Side-chain changes in a nanobody against a YCII-related protein

A phenylalanine projecting from a helix, one turn from a pair of small alanines, marked the site on the target, a YCII-related domain-containing protein from Orbiliaceae. The binder was a 119-residue nanobody. All structures and binding changes described here were predicted by computation, not observed in experiments.

Target sequence: MAASTFIIVPDHPSAPRLEVRPKHFSKIAAEESNPETASASRTLMGGAYLAEQPRTLDATTWGFEGSALVLELPEGAGEEGAKEWLRTDPYSAGGVWDWEKARIIKFRAGVSNPQDLSAGK

Starting nanobody: QVQLQESGGGLVQSGGSLRLSCAASRNHDIYILFGWYRQAPGNQRELVASITDDGELNYVDSVKGRFTISRDIAENTVYLQMNSLNPEDTAVYYCKGFFLDGDILESYWGKGTQVTVSS

Modelled complex:
């Protein structure tokens, strides 16, 4: 069983998060599309963390502070592999993630009850 | 929800050609990546080719020069042109689409279409 890594990565001040976000999602999709590569990684859960819970559906009002992620990384990747994954993400190149300040945590899920995000659509 | 429907499979002789299509049920959903996959009996499902919303292409080595992935944005349809087919290409072919619904990344599989290449 591959080990999971929990990551909390802050945004830079005034990060252009919504501008870069489509490229970030494209990278996530590309990883998911071909999980058999030697450098394969997979995002098990991901989202933004915020100063307060949103009161509207308008993401420009949400007050983004960073990302919280659970990753499955290749065996042996360790902390350095997680940092490399962060550094090479479009959010880092695009000035969104202050990736050097990330907290990288060895993680093992004990309970998993994922919400169906598409429910009610 | 998005439904994906493959078509264009069938029986073809070695050296022949087929064109697969994958149509999505909702034309206004924004896709960010489509992939064609195949699964031969006794094997795992493997990526064959993919195309992103900005046109970046990826192919596995065994199909380069023979297969071409393309899309028709107006029809919300992705194609796989398969030329110079050989028996090793025999498999069920599936499409998988990745879609962005607001801030949520979703993905869906098609039902699959059989391609059989006779020697």
């Amino acid at each position: 069983m591959a080990a999971s890594t929990f990551i909390i990565v802050p945004d830079h001040p005034s990060a252009p998060r919504l501008e870069v976000r489509p490229k970030h999602f494209s990278k996530i999709a590309a990883e998911e599309s071909n999980p058999e590569t030697a450098s394969a990684s997979r995002t098990l859960m991901g989202g933004a963390y915020l100063a307060e819970q949103p009161r509207t559906l308008d993401a420009t009002t949400w007050g983004f502070e960073g990302s919280a992620l659970v990753l499955e990384l290749p065996e042996g990747a360790g902390e350095e592999g997680a940092k490399e994954w962060l550094r090479t993400d479009p959010y880092s190149a695009g000035g969104v993630w202050d990736w050097e300040k990330a907290r990288i945590i060895k993680f093992r899920a004990g309970v998993s009850n994922p919400q169906d995000l598409s429910a009610g659509k | 929800q998005v439904q994906l429907q493959e078509s264009g499979g069938g029986l073809v002789q070695s050296g022949g050609s087929l064109r697969l299509s994958c149509a999505a049920s909702r034309n206004h959903d924004i896709y960010i990546l489509f992939g064609w996959y195949r699964q031969a009996p006794g094997n795992q499902r493997e990526l064959v080719a993919s195309i992103t919303d900005d046109g970046e292409l990826n192919y596995v080595d065994s199909v380069k020069g023979r297969f071409t992935i393309s899309r028709d944005i107006a029809e919300n349809t992705v194609y796989l042109q398969m030329n110079s087919l050989n028996p090793e290409d025999t498999a069920v072919y599936y499409c998988k689409g990745f879609f962005l619904d607001g801030d949520i990344l979703e993905s869906y599989w098609g039902k699959g279409t059989q391609v059989t290449v006779s020697s």

Numbering runs sequentially along each chain and follows no antibody scheme. Initially, the binder's I32 in CDR1 and L100 and L105 in CDR3 surrounded that phenylalanine, target F25, while its L33 and F98 lay farther along the helix, against target A29 and S33. Each trial was compared with the parent sequence, the best design up to that point.

1. D101Q with L105R, both in CDR3, was expected to weaken the complex greatly. Binder L105 had rested against target F25 and I28, whereas D101 had no steady partner. The variant could not be placed reliably. A charge on that nonpolar patch was a plausible cause, although the two changes were not separated.

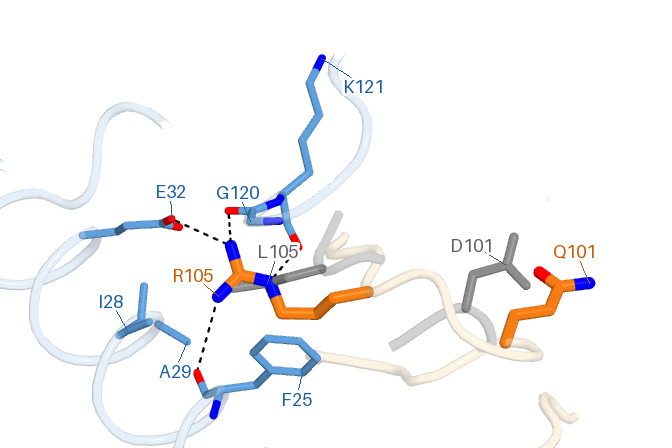
L105R and D101Q, with old side chains in gray and new in orange, near target F25, I28, E32 and K121 in blue. In every panel, a dashed line is a polar contact in that particular model; the text counts only contacts that most of the models share.

2. Modeling I32V with L100I suggested better binding, and both changes entered the parent sequence. In CDR1, the shorter V32 kept target S26 but gave up F25. In CDR3, I100 retained target F25 and added P22. Reshaping these side chains while keeping them hydrophobic may have improved their joint fit to the helix.

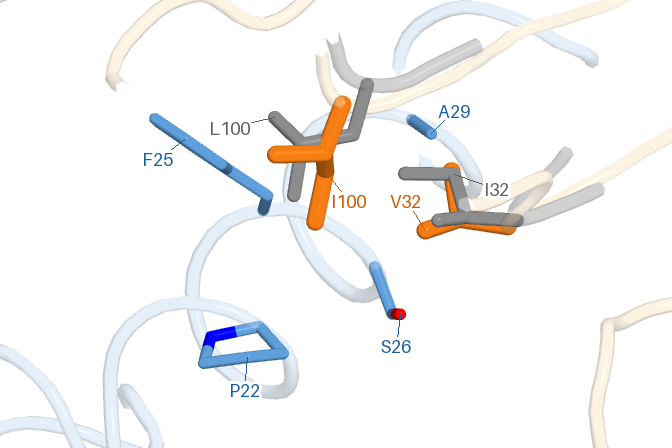
I32V and L100I beside target P22, F25, S26 and A29.

3. When L33I and I100W were modeled, the complex was severely destabilized. Binder L33 had covered target A29, A30 and S33, and I100 had met P22 and F25. No dependable arrangement remained to show whether branching near the backbone at 33 or bulk at 100 was responsible.

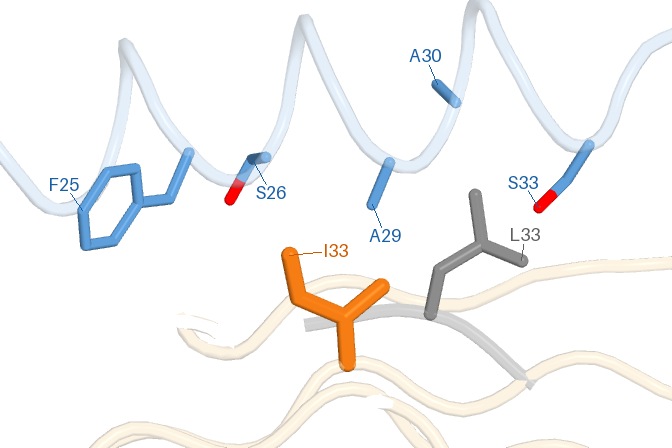
L33I beside target A29, A30 and S33.

4. With F98V installed in CDR3, the nanobody was predicted to be a far inferior binder. The ring had spanned target A29, E32 and S33, but valine reached only A29. Framework Y37 traded its hydrogen bond to the target S33 backbone for one to the side chain, and binder L47 also met S33. These adjustments apparently could not replace the ring's broad surface.

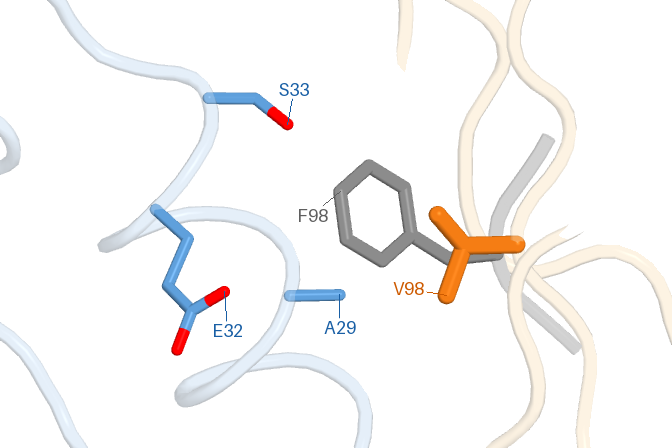
F98V opposite target A29, E32 and S33.

5. The binder bearing D101Y and L105S was predicted to stick far worse than the parent sequence. In the parent, D101 formed a salt bridge with target K121, and L105 lay against F25, I28 and A29. The variant had no trustworthy placement, and losing either the charge or the hydrophobic surface could have mattered.

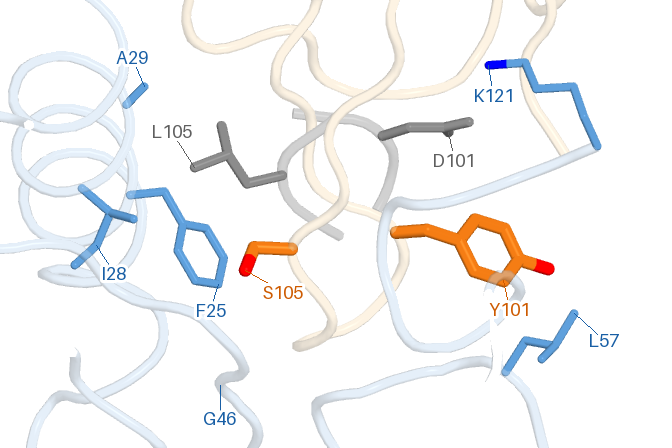
L105S and D101Y with target F25, I28, A29 and K121.

6. Computed binding after L105S alone was far worse than that of the parent sequence. Even with D101 retained, no reliable complex emerged. Small, polar serine presumably could not cover target F25, I28 and A29 as leucine had.

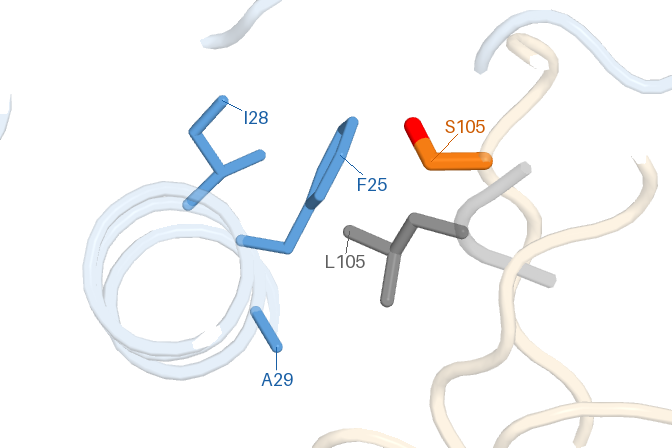
L105S facing target F25, I28 and A29.

7. F98S was expected to weaken the complex sharply. Serine only grazed target A29 and lost E32 and S33, while binder Y37 lost its hydrogen bond to the S33 backbone. Together with the valine result, this suggested that position 98 needed a large side chain to reach across the helix.

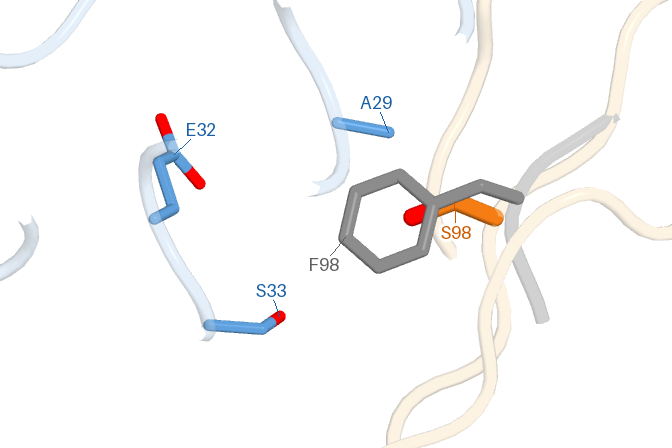
F98S near target A29, E32 and S33.

8. Modeling N58L, G102D, D103E and L105Y together suggested poorer binding. In CDR2, position 58 still only brushed target N34, and in CDR3, D102 found no steady partner. E103 kept target W62 and gained a salt bridge to R21, while Y105 kept leucine's contacts and hydrogen-bonded to target E32. Binder V32 gained contacts with target F25 and S26, but I100 lost P22. With so many apparent gains, the contacts did not readily explain the decline.

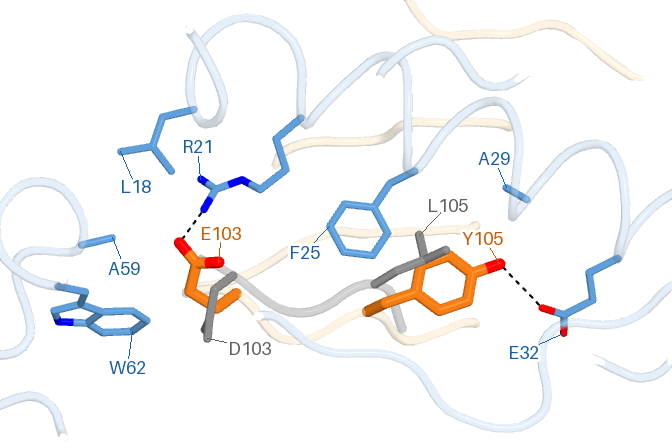
L105Y and D103E among target R21, F25, E32 and W62.

9. When K96H was modeled, the complex was destabilized. Lysine, at the base of CDR3, had lightly touched target E32. Histidine made no lasting contact, and nearby binder F98 lost target S33. A long, positive side chain may have suited the acidic E32 better than a shorter, mostly neutral one.

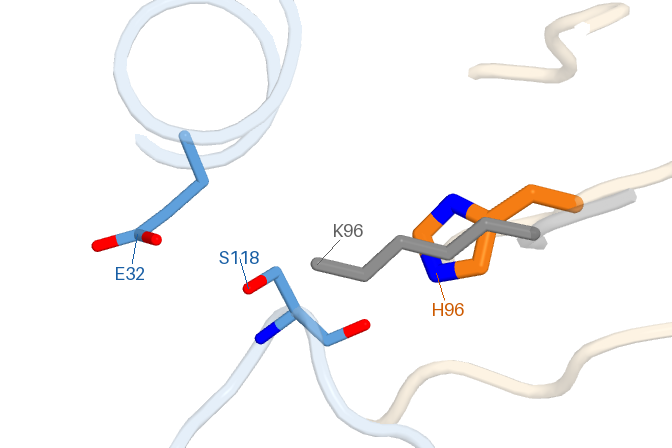
K96H with target E32 and S118.

10. With F98Y installed, the nanobody was predicted to be a roughly equivalent binder, and the parent sequence was retained. Tyrosine held target A29 and E32, though not S33. The ring seemed to preserve what valine and serine had lost, while the hydroxyl brought no evident benefit.

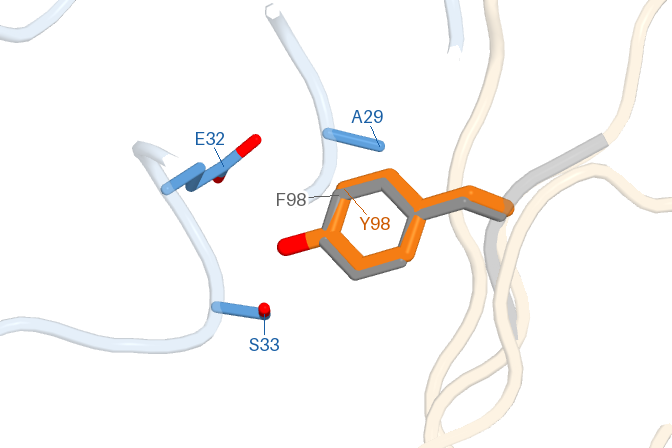
F98Y beside target A29, E32 and S33.

11. The binder bearing N58Y, K96I, I100E and E106Q was expected to adhere much less well than the parent sequence. Binder N58 and K96 had made only glancing contacts, but I100 had covered target P22 and F25, and E106 in CDR3 had paired with target K121. The variant's position was uncertain. A carboxylate against nonpolar rings and the removal of a salt bridge were both possible causes.

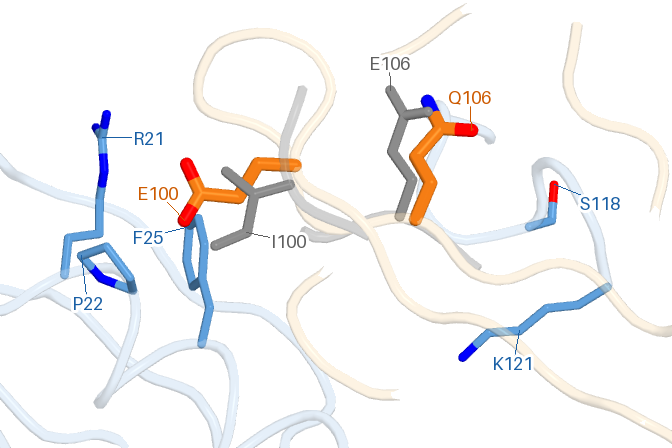
I100E and E106Q near target P22, F25 and K121.

12. Predicted binding after D103N was better than that of the parent sequence, and the change was kept. This CDR3 aspartate had rested on target W62. Asparagine kept that contact, lay against target R21, and hydrogen-bonded to both R21 and the L57 backbone. Unlike a carboxylate, an amide can donate as well as accept hydrogen bonds, which may explain why it suited the site even beside a positive arginine.

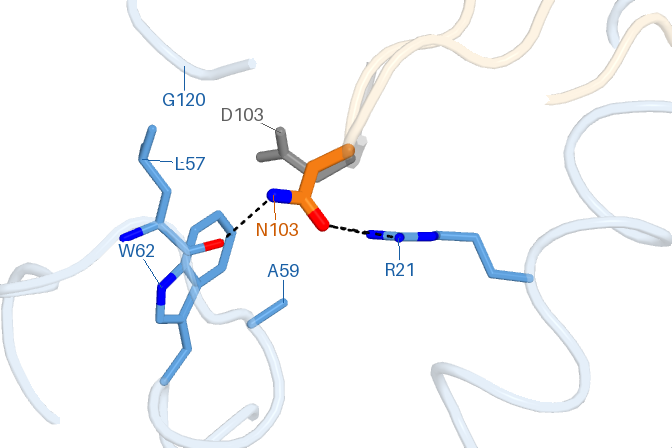
D103N among target R21, L57, A59 and W62.

13. The combination of I30E, L33Y, D53V and F98W was expected to strengthen the complex, and it became the parent sequence. In CDR1, position 30 remained without a steady partner, while Y33 covered target A29, A30 and S33 as leucine had. In CDR2, D53 had only skimmed target S26, but V53 met P22, K23 and S26 and hydrogen-bonded to S26 through its own backbone. W98 kept target A29 and E32 and hydrogen-bonded to S33, although binder Y37 lost its bond there. Binder V32 also gained target P22, F25 and a backbone hydrogen bond to S26. Fuller coverage of the helix probably helped, but no single change could be credited.

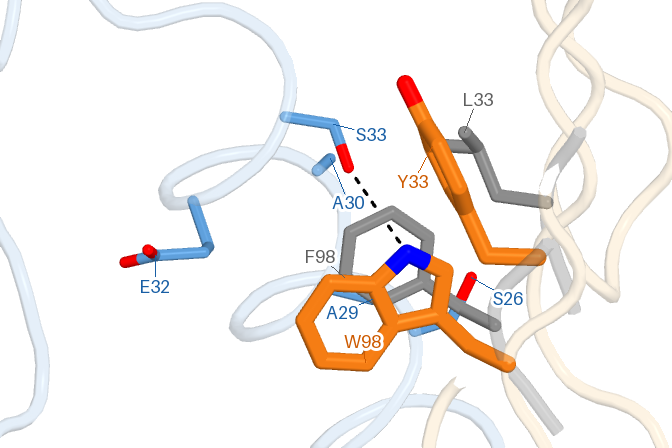
L33Y and F98W along target A29, A30, E32 and S33.

14. Modeling Y33L with W98L suggested much poorer binding. Both rings had lain against target A29 and its neighbors, and without them no convincing complex formed. Because L33 had served in earlier parents, and other nonaromatic residues at 98 had fared badly, W98L was the likelier cause.

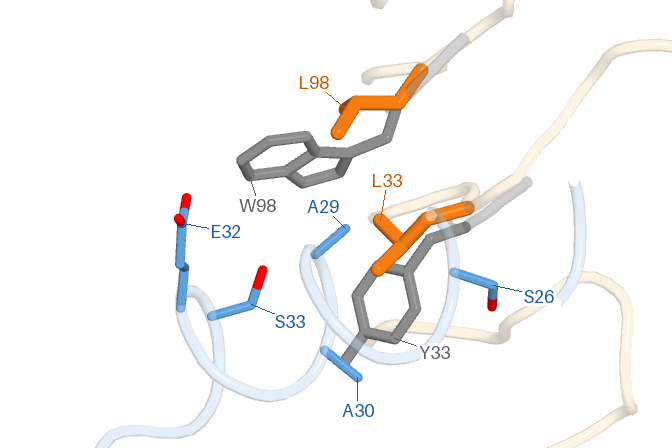
Y33L and W98L opposite target A29, A30, E32 and S33.

15. When T52Y and I104P were modeled, the complex was strongly destabilized. In CDR2, Y52 met target S26 and A30, where threonine had only brushed S26. In CDR3, P104 lost isoleucine's faint contact with target F25. Binder D54 left target K23, W98 moved its hydrogen bond from S33 to E32, and Y37 regained the S33 backbone. Proline may have distorted its loop, or tyrosine may have shifted the binder.

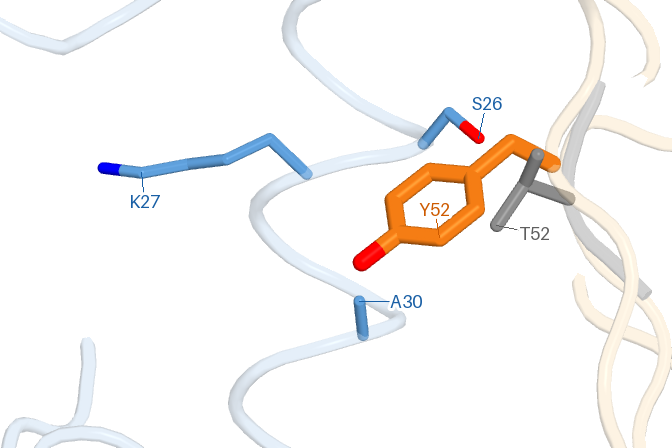
T52Y beside target S26, K27 and A30.

16. With I100F and L105W installed, the nanobody was computed to be a greatly inferior binder. Both rings touched target F25, but position 100 exchanged P22 for R21, and position 105 exchanged I28 for A29. Binder N103 lost its hydrogen bonds and W98 lost target E32, although Y37 and K96 gained bonds to target S33. The added bulk probably pushed CDR3 out of its earlier fit.

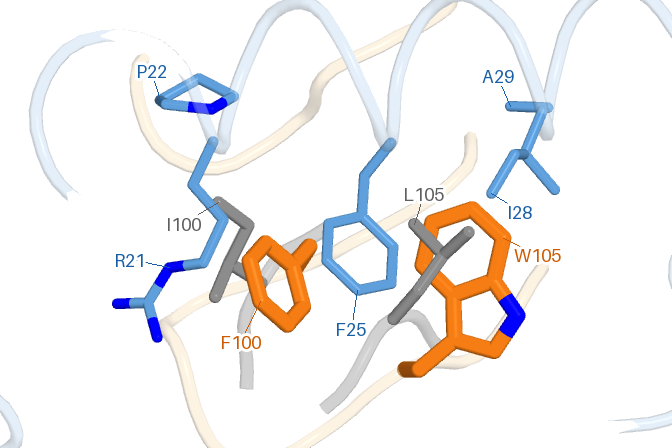
L105W and I100F around target R21, P22, F25, I28 and A29.

17. The binder bearing N103R and L105D was predicted to hold the target far more weakly than the parent sequence did. N103 had linked target R21 and L57, and L105 had covered F25 and I28. No reliable placement was found, so repulsion between arginines and the cost of burying aspartate remained inferences.

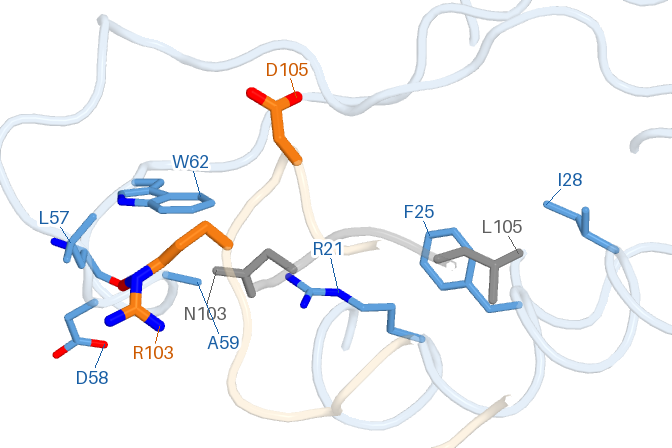
N103R and L105D with target R21, F25, I28, L57 and W62.

The best design came from trial 13 and carried I30E, I32V, L33Y, D53V, F98W, L100I and D103N. It was predicted to bind far better than the starting nanobody, and its interface was modeled with confidence.

Final nanobody: QVQLQESGGGLVQSGGSLRLSCAASRNHDEYVYFGWYRQAPGNQRELVASITVDGELNYVDSVKGRFTISRDIAENTVYLQMNSLNPEDTAVYYCKGWFIDGNILESYWGKGTQVTVSS

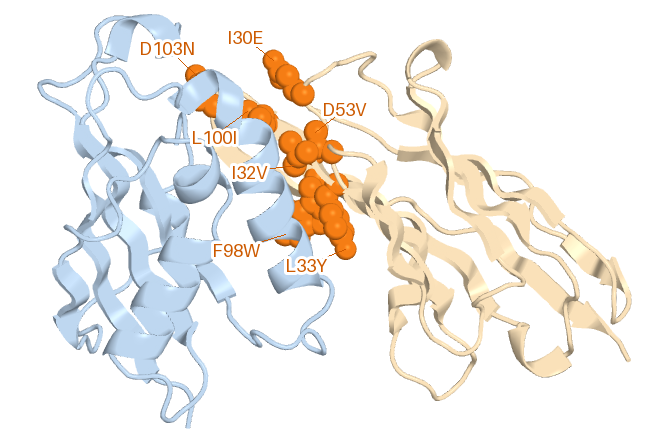
The whole final complex, with the target in pale blue, the binder in pale orange and side chains that differ from the start as orange spheres.

Against this target, the predictions favored aliphatic side chains of moderate size around target P22, F25 and I28, supplied by binder V32, V53, I100 and L105, with both valine backbones hydrogen-bonded to target S26. Over target A29 and E32 they favored an aromatic ring at binder position 98, accompanied by tyrosine or leucine at 33. They also preferred lysine to histidine at 96, and asparagine to aspartate at 103, where it joined target R21, L57 and W62. The clearest changes to avoid were small residues at 98 and serine at 105. Charges or large rings at 100 and 105 were also disfavored, as was tyrosine at 52 with proline at 104, although these were tried only in combinations.